# Substitutions in an antibody Fv modelled against an Oceanospirillaceae STAS domain-containing protein

Target, a STAS domain-containing protein from Oceanospirillaceae: MSVPTLTADGSNRALLRGDLTLATVTPLARRGCCLISAAEDSWTVDMSGVEQVSSAAVALLLNWYRYCQQRELTLSIVAMPERLRPILAISDLQPLFEPLLTPSQ

Starting Fv, numbered sequentially along each chain: VH: EVQLVESGGGLVQPGGSLRLSCATSGFTFSIPRMSWVRQAPGKGLVWIGEVSSRRGRVNYTPSLKDQFTISRDNAKNTLYLQMNSLRAEDTAVYYCTRRYFSLDPFGLRGFDYWGQGTLVTVSS VL: DIQMTQSPSSLSASVGDRVTITCRASQDILGFVNWYQQKPGKAPKLLIYYDDYLQSGVPSRFSGSGSGTDFTFTISSLQPEDIATYYCQQSYGLRLTFGQGTKLEIK

The predicted pose of the binder on its target:
């Protein structure tokens, strides 16, 4: 089980790594909001280092999306794991997230 | 030594304009976000607005947006507040202050240095 | 925008007392609260940021705590030099707001 990390990569971008489970995501929610608070115009989370995911990952991304909206920022998500797409579909969140997604590289 | 020194305050008639300056030294001016905060006599602190460090974006308290313009000149290490259409309720001490992004803990910190303030009196 | 309701508006206490001031935010602000001290005729001074982080050079008798919408500022043993007005301030929102202040006097 990889311990998740969220690391700043400039003022508008962060790298998310490791396992996103109910046990691991709570500290990341606040940490991401701290990074978002310093961003301007947009904030990008790169998920290329994410390993295991669950519905907790969707909750985490939704928390960050809501905060970005409050900050008048555009959220962008790079390399979201494909395993999250079914979860977005059953939660009726697909239309919300699709405009935010960018493929890896 | 960090210094923030406001200037340009004084007596002005209602409807008038005034430009405040905040001269800074002792830090790299282009890094922190810079804010103006005012305090009417005997009253609390009211945030006016803040200019970002990199892109120059300014956010304002909505009720003040049409009246005040904040700008920064990184070459001169100076923050400005242009105040227009002044009214008696704009009488206050105007403070210049800054806040930094920090890596530990992550995010923007509080306002860690303040100028001494400059008094603006709007009276007919 | 996010309202910060600070209480009490004024407080009188004796040297050595434990002093508590509270701030209530109009929404969850994730601990993005700062606390300032302002002595008469002086600019505000940052004491606490991010809910419970002590600013460098600030005595350890000052502390912050809280979660969600409710935040508390504490002076564990009041000293004569702590006479001041204290302000909370949220930094969660795009536009920053202060509480209305708490004036602290020595009895």
């Amino acid at each position: 089980m990889s311990v998740p990390t969220l690391t700043a990569d400039g003022s508008n971008r962060a790298l998310l790594r490791g396992d996103l489970t109910l046990a691991t995501v709570t500290p990341l929610a606040r940490r991401g909001c701290c990074l978002i608070s310093a961003a301007e115009d947009s904030w990008t989370v790169d998920m290329s280092g994410v390993e295991q995911v669950s519905s907790a990952a969707v909750a985490l991304l939704l928390n960050w999306y809501r905060y970005c909206q409050q900050r008048e920022l555009t959220l962008s998500i790079v390399a979201m794991p494909e395993r999250l797409r079914p979860i977005l579909a059953i939660s009726d969140l697909q239309p919300l997230f699709e405009p935010l997604l960018t493929p890896s590289q | 030594e960090v210094q923030l020194v406001e200037s340009g305050g004084g007596l002005v008639q209602p409807g008038g304009s005034l430009r405040l300056s905040c001269a800074t030294s002792g830090f790299t001016f282009s890094i922190p976000r810079m804010s103006w905060v005012r305090q009417a006599p005997g009253k609390g602190l009211v945030w006016i607005g803040e200019v970002s460090s990199r892109r120059g974006r300014v956010n304002y308290t909505p009720s003040l947006k049409d009246q005040f313009t904040i700008s920064r000149d990184n070459a001169k290490n100076t923050l400005y507040l242009q105040m227009n259409s002044l009214r008696a309720e704009d009488t206050a001490v105007y403070y210049c202050t800054r806040r930094y992004f920090s890596l530990d803990p992550f995010g923007l910190r509080g306002f860690d240095y303040w100028g001494q303030g400059t008094l603006v009196t709007v009276s007919s | 925008d996010i309202q910060m309701t600070q209480s009490p508006s004024s407080l009188s206490a004796s040297v050595g007392d434990r002093v508590t001031i509270t701030c209530r935010a109009s929404q969850d602000i994730l601990g993005f609260v700062n606390w300032y001290q302002q002595k008469p005729g002086k600019a505000p001074k940052l004491l606490i940021y991010y809910d419970d982080y002590l600013q460098s050079g600030v005595p350890s008798r000052f502390s912050g705590s809280g979660s969600g919408t409710d935040f508390t500022f504490t002076i564990s043993s009041l000293q004569p030099e702590d006479i001041a007005t204290y302000y909370c301030q949220q930094s969660y929102g795009l536009r920053l707001t202060f509480g209305q202040g708490t004036k602290l006097e020595i009895k």

All structures and binding outcomes are computed predictions, untested by experiment.

## CDR-L1, CDR-L3 and the heavy-chain loops

In round 1, carrying light p.Leu30Val/p.Arg95His, the modelled complex appears about as stable as the baseline, the starting design, which is retained. Val30 packs against target Arg30 but lacks leucine's backbone hydrogen bond to it and contact with target Cys33. His95 gives up a salt bridge to target Glu72. These contacts seem dispensable.

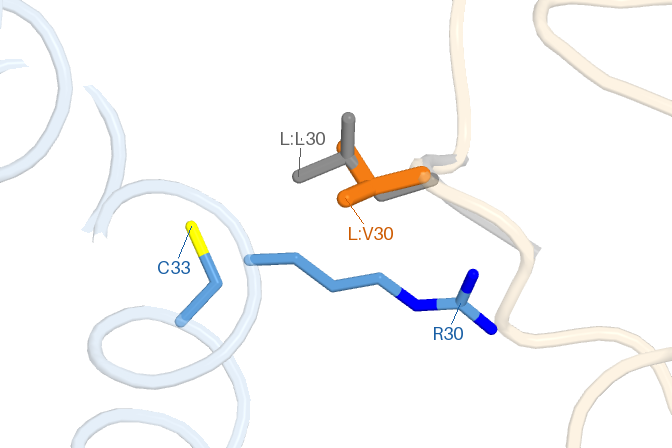
Light p.Leu30Val beside target Arg30 and Cys33, with the old side chain gray, the new orange and target residues blue. Each close-up shows one of several predicted models, with close polar atoms joined by dashes; the text follows the consensus of the predictions, so the two can differ.

In round 2, heavy p.Arg57His/p.Gly107Met is predicted to leave the Fv far less able to bind. No reliable pose emerges, so explanations rest on baseline contacts. Histidine, shorter and mostly neutral, may forfeit Arg57's salt bridge to target Glu72, while methionine may crowd target Cys34 and Ser37, which Gly107 grazes.

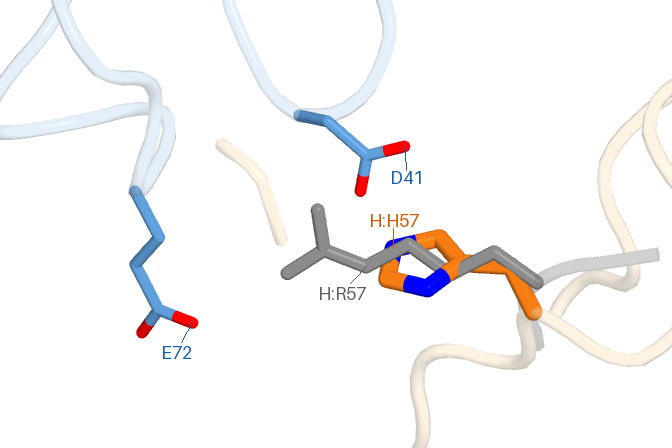
Heavy p.Arg57His with target Asp41 and Glu72.

When light p.Tyr92Met is introduced in round 3, the predicted complex is much weaker. Tyr92 packs against target Tyr67 and Gln70, hydrogen-bonds to Gln70 and makes backbone hydrogen bonds to Tyr67 and Arg71. Methionine cannot be placed confidently; its flexible side chain probably replaces neither ring nor hydroxyl.

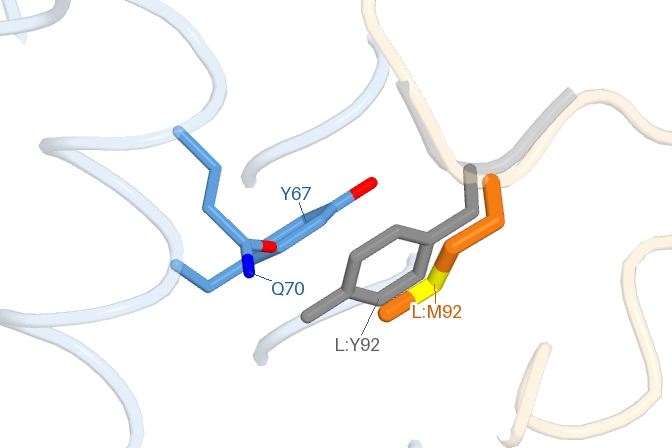
Light p.Tyr92Met with target Tyr67 and Gln70.

In round 4, light p.Gln27Asn/p.Leu30Tyr reduces predicted binding. The resulting pose is uncertain. Gln27 only brushes target Gln70, whereas Leu30 rests on target Cys33, so an oversized ring at position 30 is a plausible but unisolated cause.

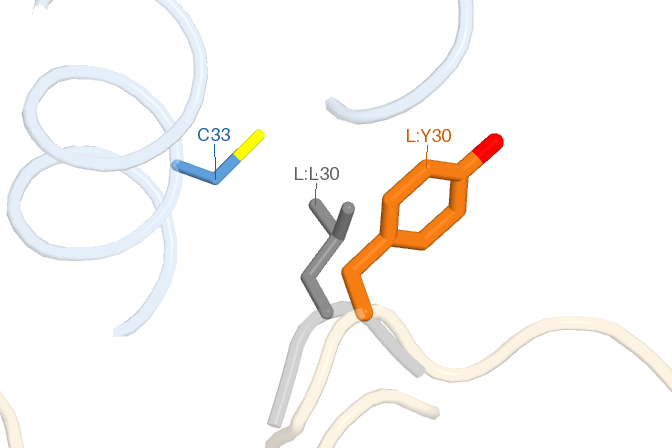
Light p.Leu30Tyr with target Cys33.

In round 5, the computed effect of heavy p.Gly107Tyr/light p.Leu94Arg is unfavorable. Docking is unresolved. Leu94 packs against target Arg71 and Glu72, and an arginine there could be repelled by the former despite complementing the latter. Tyr107 may also be too bulky beside target Cys34 and Ser37.

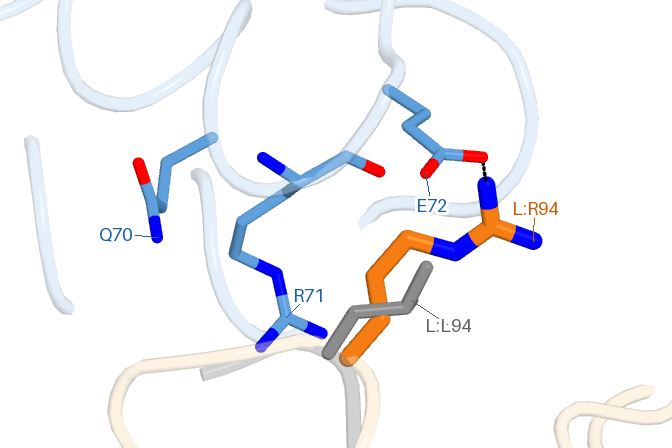
Light p.Leu94Arg with target Gln70, Arg71 and Glu72.

## Contacts along target Arg30–Asp41 and Arg71–Glu72

Carrying heavy p.Phe101Tyr/light p.Phe32Arg in round 6, the modelled complex appears far less stable. Phe101 covers target Leu35 and Ala38, and Phe32 covers target Arg30, Cys33 and Cys34. Adding a hydroxyl and a positive charge may spoil this largely nonpolar packing, though no dependable structure shows which matters.

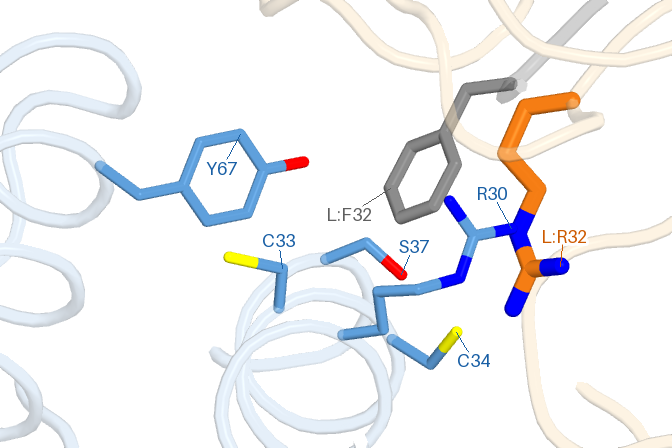
Light p.Phe32Arg with target Arg30, Cys33, Cys34, Ser37 and Tyr67.

In round 7, heavy p.Arg33Lys/light p.Leu94Ala is expected to leave the Fv much less able to bind. The model settles on no clear arrangement. Lysine may miss Arg33's hydrogen bond to the backbone of target Ala38, and alanine offers little of Leu94's packing surface.

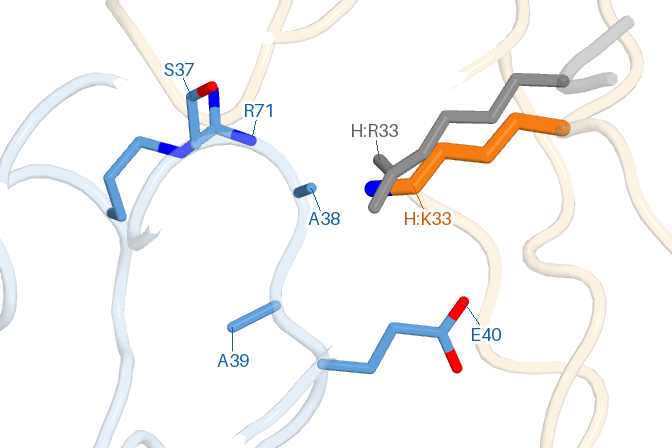
Heavy p.Arg33Lys with target Ser37, Ala38, Ala39, Glu40 and Arg71.

With light p.Leu94Trp/p.Arg95His in round 8, the predicted complex is far weaker. Its geometry is uncertain. Because His95 was tolerated in round 1, suspicion falls on tryptophan, which may not fit where leucine meets target Arg71 and Glu72.

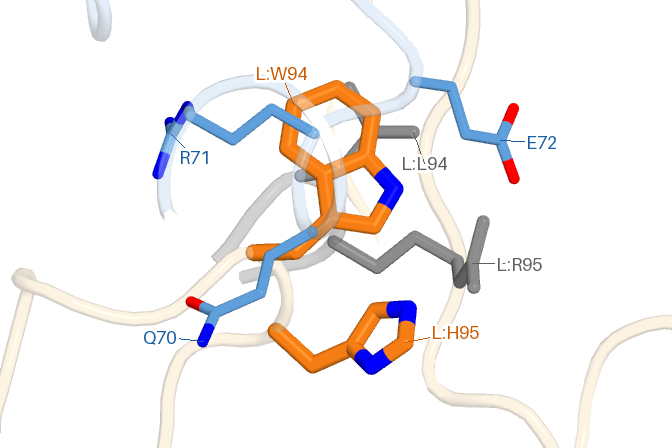
Light p.Leu94Trp/p.Arg95His with target Gln70, Arg71 and Glu72.

In round 9, heavy p.Arg55Lys does essentially nothing to predicted binding and is not carried forward. Lysine keeps the backbone hydrogen bond to target Glu40 and the packing and salt bridge with target Asp41, and also packs against Glu40. Either positive side chain apparently suits this acidic loop.

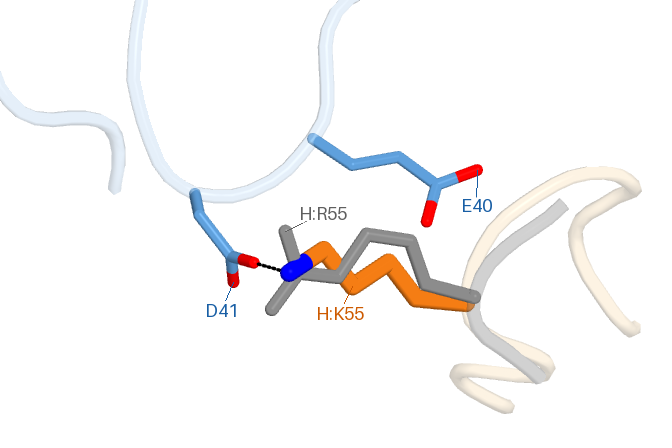
Heavy p.Arg55Lys with target Glu40 and Asp41.

## CDR-L3, CDR-L1 and heavy position 106

In round 10, light p.Tyr92Val has an unfavorable computed effect. No trustworthy pose is obtained. Short, branched valine presumably cannot span target Tyr67 and Gln70 as the ring does. The contacts do not explain why it costs less than methionine.

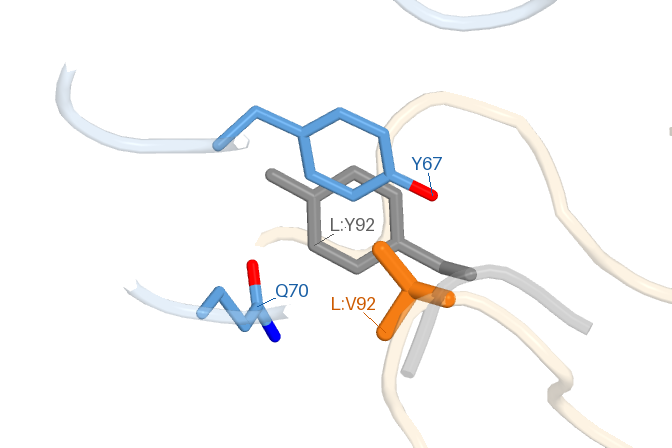
Light p.Tyr92Val with target Tyr67 and Gln70.

Carrying heavy p.Phe106Leu/light p.Gly93Arg in round 11, the modelled complex appears less stable. Its placement is unreliable. Leucine may reduce Phe106's packing on target Arg31 and Leu35. Gly93 makes a backbone hydrogen bond to target Arg71, so arginine could introduce both crowding and charge repulsion.

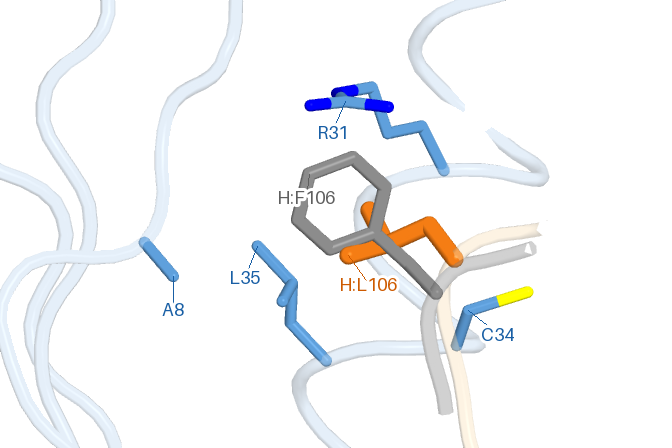
Heavy p.Phe106Leu with target Ala8, Arg31, Cys34 and Leu35.

In round 12, light p.Leu30Ile/p.Gly31Ser is predicted to leave the Fv about as able to bind, and the baseline stands. Isoleucine preserves packing on target Arg30 and Cys33 but loses the backbone hydrogen bond. Ser31 hydrogen-bonds to target Arg30, which glycine only skimmed, perhaps compensating.

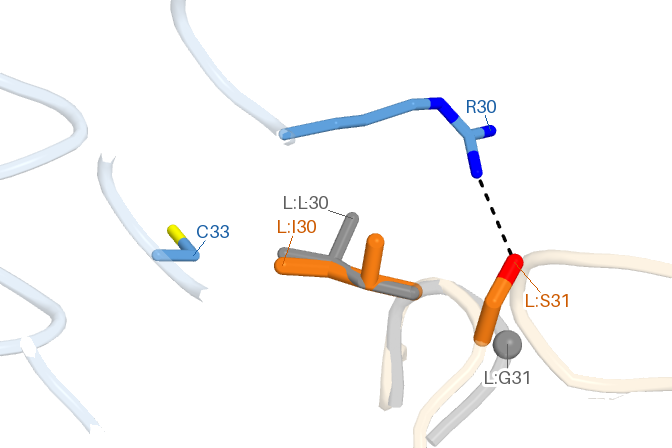
Light p.Leu30Ile/p.Gly31Ser with target Arg30 and Cys33.

When light p.Gly93Lys is introduced in round 13, the predicted complex is much weaker. No convincing pose remains. This substitution isolates position 93: a long cation beside target Arg71 may be repelled, or the loop may need glycine's backbone freedom to make its hydrogen bond.

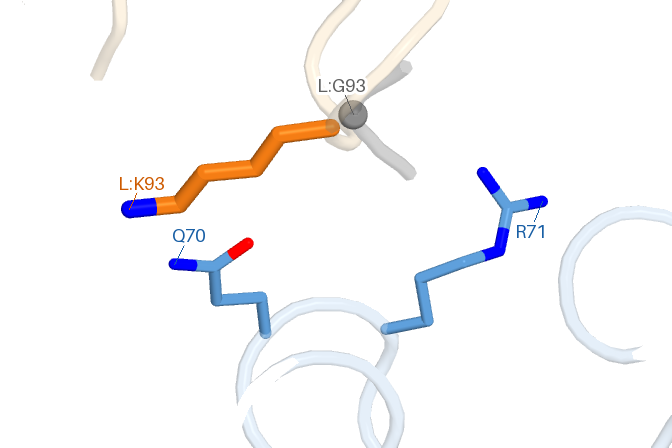
Light p.Gly93Lys with target Gln70 and Arg71.

In round 14, light p.Leu94Pro/p.Arg95Ile sharply reduces predicted binding. The binding mode is unresolved. Proline constrains the backbone and could displace CDR-L3 from target Arg71. Isoleucine cannot form the salt bridge to target Glu72, although round 1 suggests that loss is bearable.

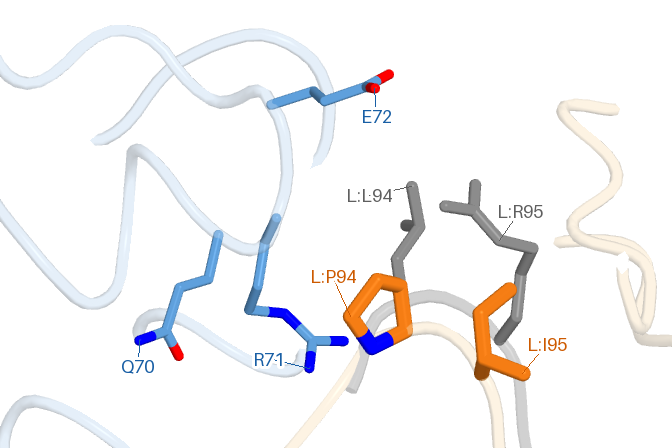
Light p.Leu94Pro/p.Arg95Ile with target Gln70, Arg71 and Glu72.

## The target's Arg30 helix and Glu40 loop

In round 15, the computed effect of heavy p.Ser52Thr/p.Pro105Glu is favorable, and this variant becomes the baseline. Thr52 keeps serine's packing on target Glu40 and adds a hydrogen bond. Glu105 grazes the oppositely charged target Arg31, where proline made no lasting contact.

Elsewhere, heavy Arg54 gains a salt bridge to target Glu40 and a hydrogen bond to target Ser11. Heavy Leu103 reaches target Ala8, while heavy Phe106 leaves target Arg31 and Leu35. The benefit may reflect this broader rearrangement and cannot be assigned to either substitution.

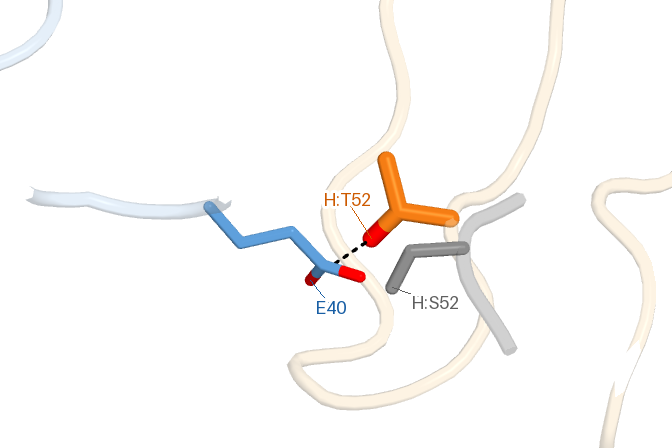
Heavy p.Ser52Thr with target Glu40.

Carrying heavy p.Arg33Lys in round 16, the modelled complex appears far less stable than the new baseline. Lysine loses the hydrogen bond to the backbone of target Ala38 yet stays near the like charge of target Arg71. Heavy Leu103 and Arg55 also lose packing, although heavy Ser53 gains a backbone hydrogen bond to target Glu40. Arginine's reach and guanidinium donors seem to matter here beyond its charge.

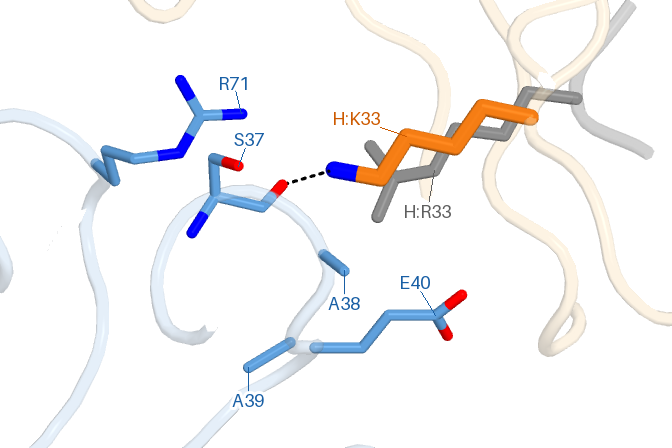
Heavy p.Arg33Lys with target Ser37, Ala38, Ala39, Glu40 and Arg71.

In round 17, light p.Tyr50Met is predicted to leave the Fv better able to bind, and it joins the baseline. In CDR-L2, Tyr50 hydrogen-bonds to target Arg30 and packs against it and Cys34; methionine scarcely meets either. Light Phe32 gains packing on target Arg30, possibly using the vacated space, but heavy Arg54 loses its salt bridge and packing with target Glu40. The contacts do not readily explain the improvement.

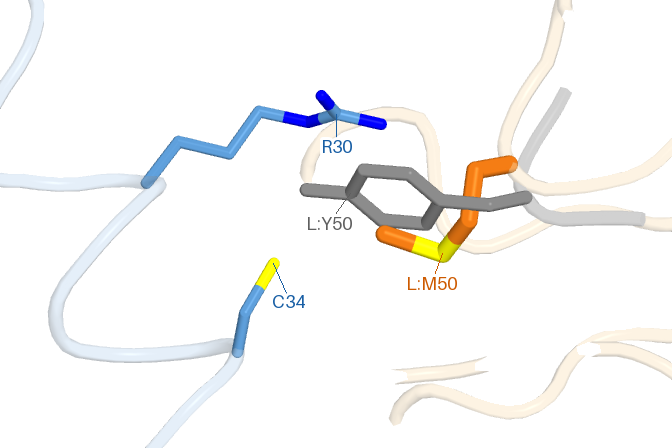
Light p.Tyr50Met with target Arg30 and Cys34.

When heavy p.Phe106Tyr/p.Leu108Ile is introduced in round 18, the predicted complex is tighter, and both substitutions are kept. Ile108 packs against target Cys34 and Ser37, whereas leucine only grazed Ser37. Tyr106 loses phenylalanine's faint contact with Cys34. Heavy Arg54 regains its Glu40 contacts and hydrogen-bonds to the backbone of target Ala38. Isoleucine's branching may fit the helix better, though its contribution is not isolated.

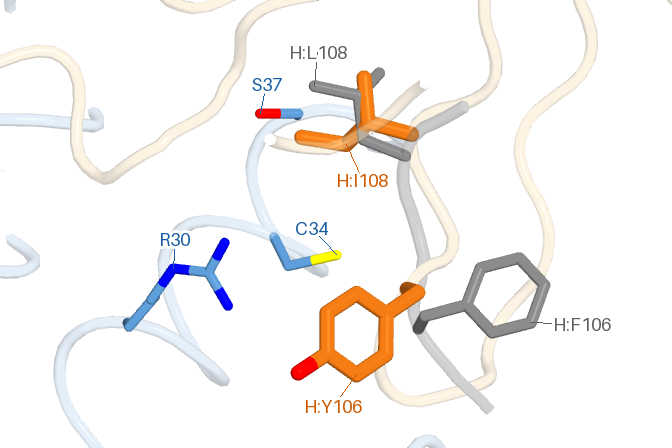
Heavy p.Leu108Ile/p.Phe106Tyr with target Arg30, Cys34 and Ser37.

## The complete interface

The best design combines heavy p.Ser52Thr/p.Pro105Glu/p.Phe106Tyr/p.Leu108Ile with light p.Tyr50Met. Its interface is confidently modelled, and its predicted binding far exceeds that of the starting Fv.

Final Fv: VH: EVQLVESGGGLVQPGGSLRLSCATSGFTFSIPRMSWVRQAPGKGLVWIGEVTSRRGRVNYTPSLKDQFTISRDNAKNTLYLQMNSLRAEDTAVYYCTRRYFSLDEYGIRGFDYWGQGTLVTVSS VL: DIQMTQSPSSLSASVGDRVTITCRASQDILGFVNWYQQKPGKAPKLLIYMDDYLQSGVPSRFSGSGSGTDFTFTISSLQPEDIATYYCQQSYGLRLTFGQGTKLEIK

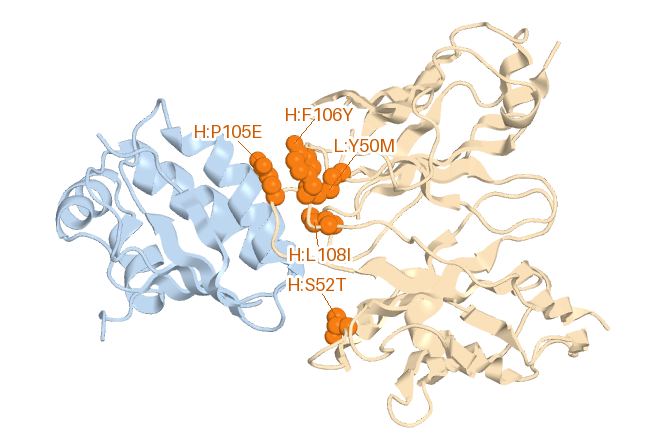
The whole final complex, with the target pale blue, the binder pale orange and side chains that differ from the start as orange spheres.

Against the target's acidic Glu40–Asp41 loop, the predictions favor hydrogen-bond donors and cations: heavy Thr52, Arg54, Arg57 (now paired with Asp41) and either arginine or lysine at 55. At heavy 33 they favor arginine specifically, which bonds to the backbone of target Ser37 and Ala38.

Along the target's Arg30–Ala38 helix, they favor nonpolar packing from heavy Phe101 and Ile108 and light Phe32 and Met50, with leucine, isoleucine or valine at light 30. Against target Tyr67–Glu72, they favor light Tyr92, Gly93 and Leu94, while the salt bridge from light Arg95 appears optional.

The clearest predicted liabilities are lysine at heavy 33 or light 93 and methionine or valine at light 92. Bulk at heavy 107 or light 30, charge at light 32 and replacement of light Leu94 also look unfavorable, though each is tested only alongside another substitution.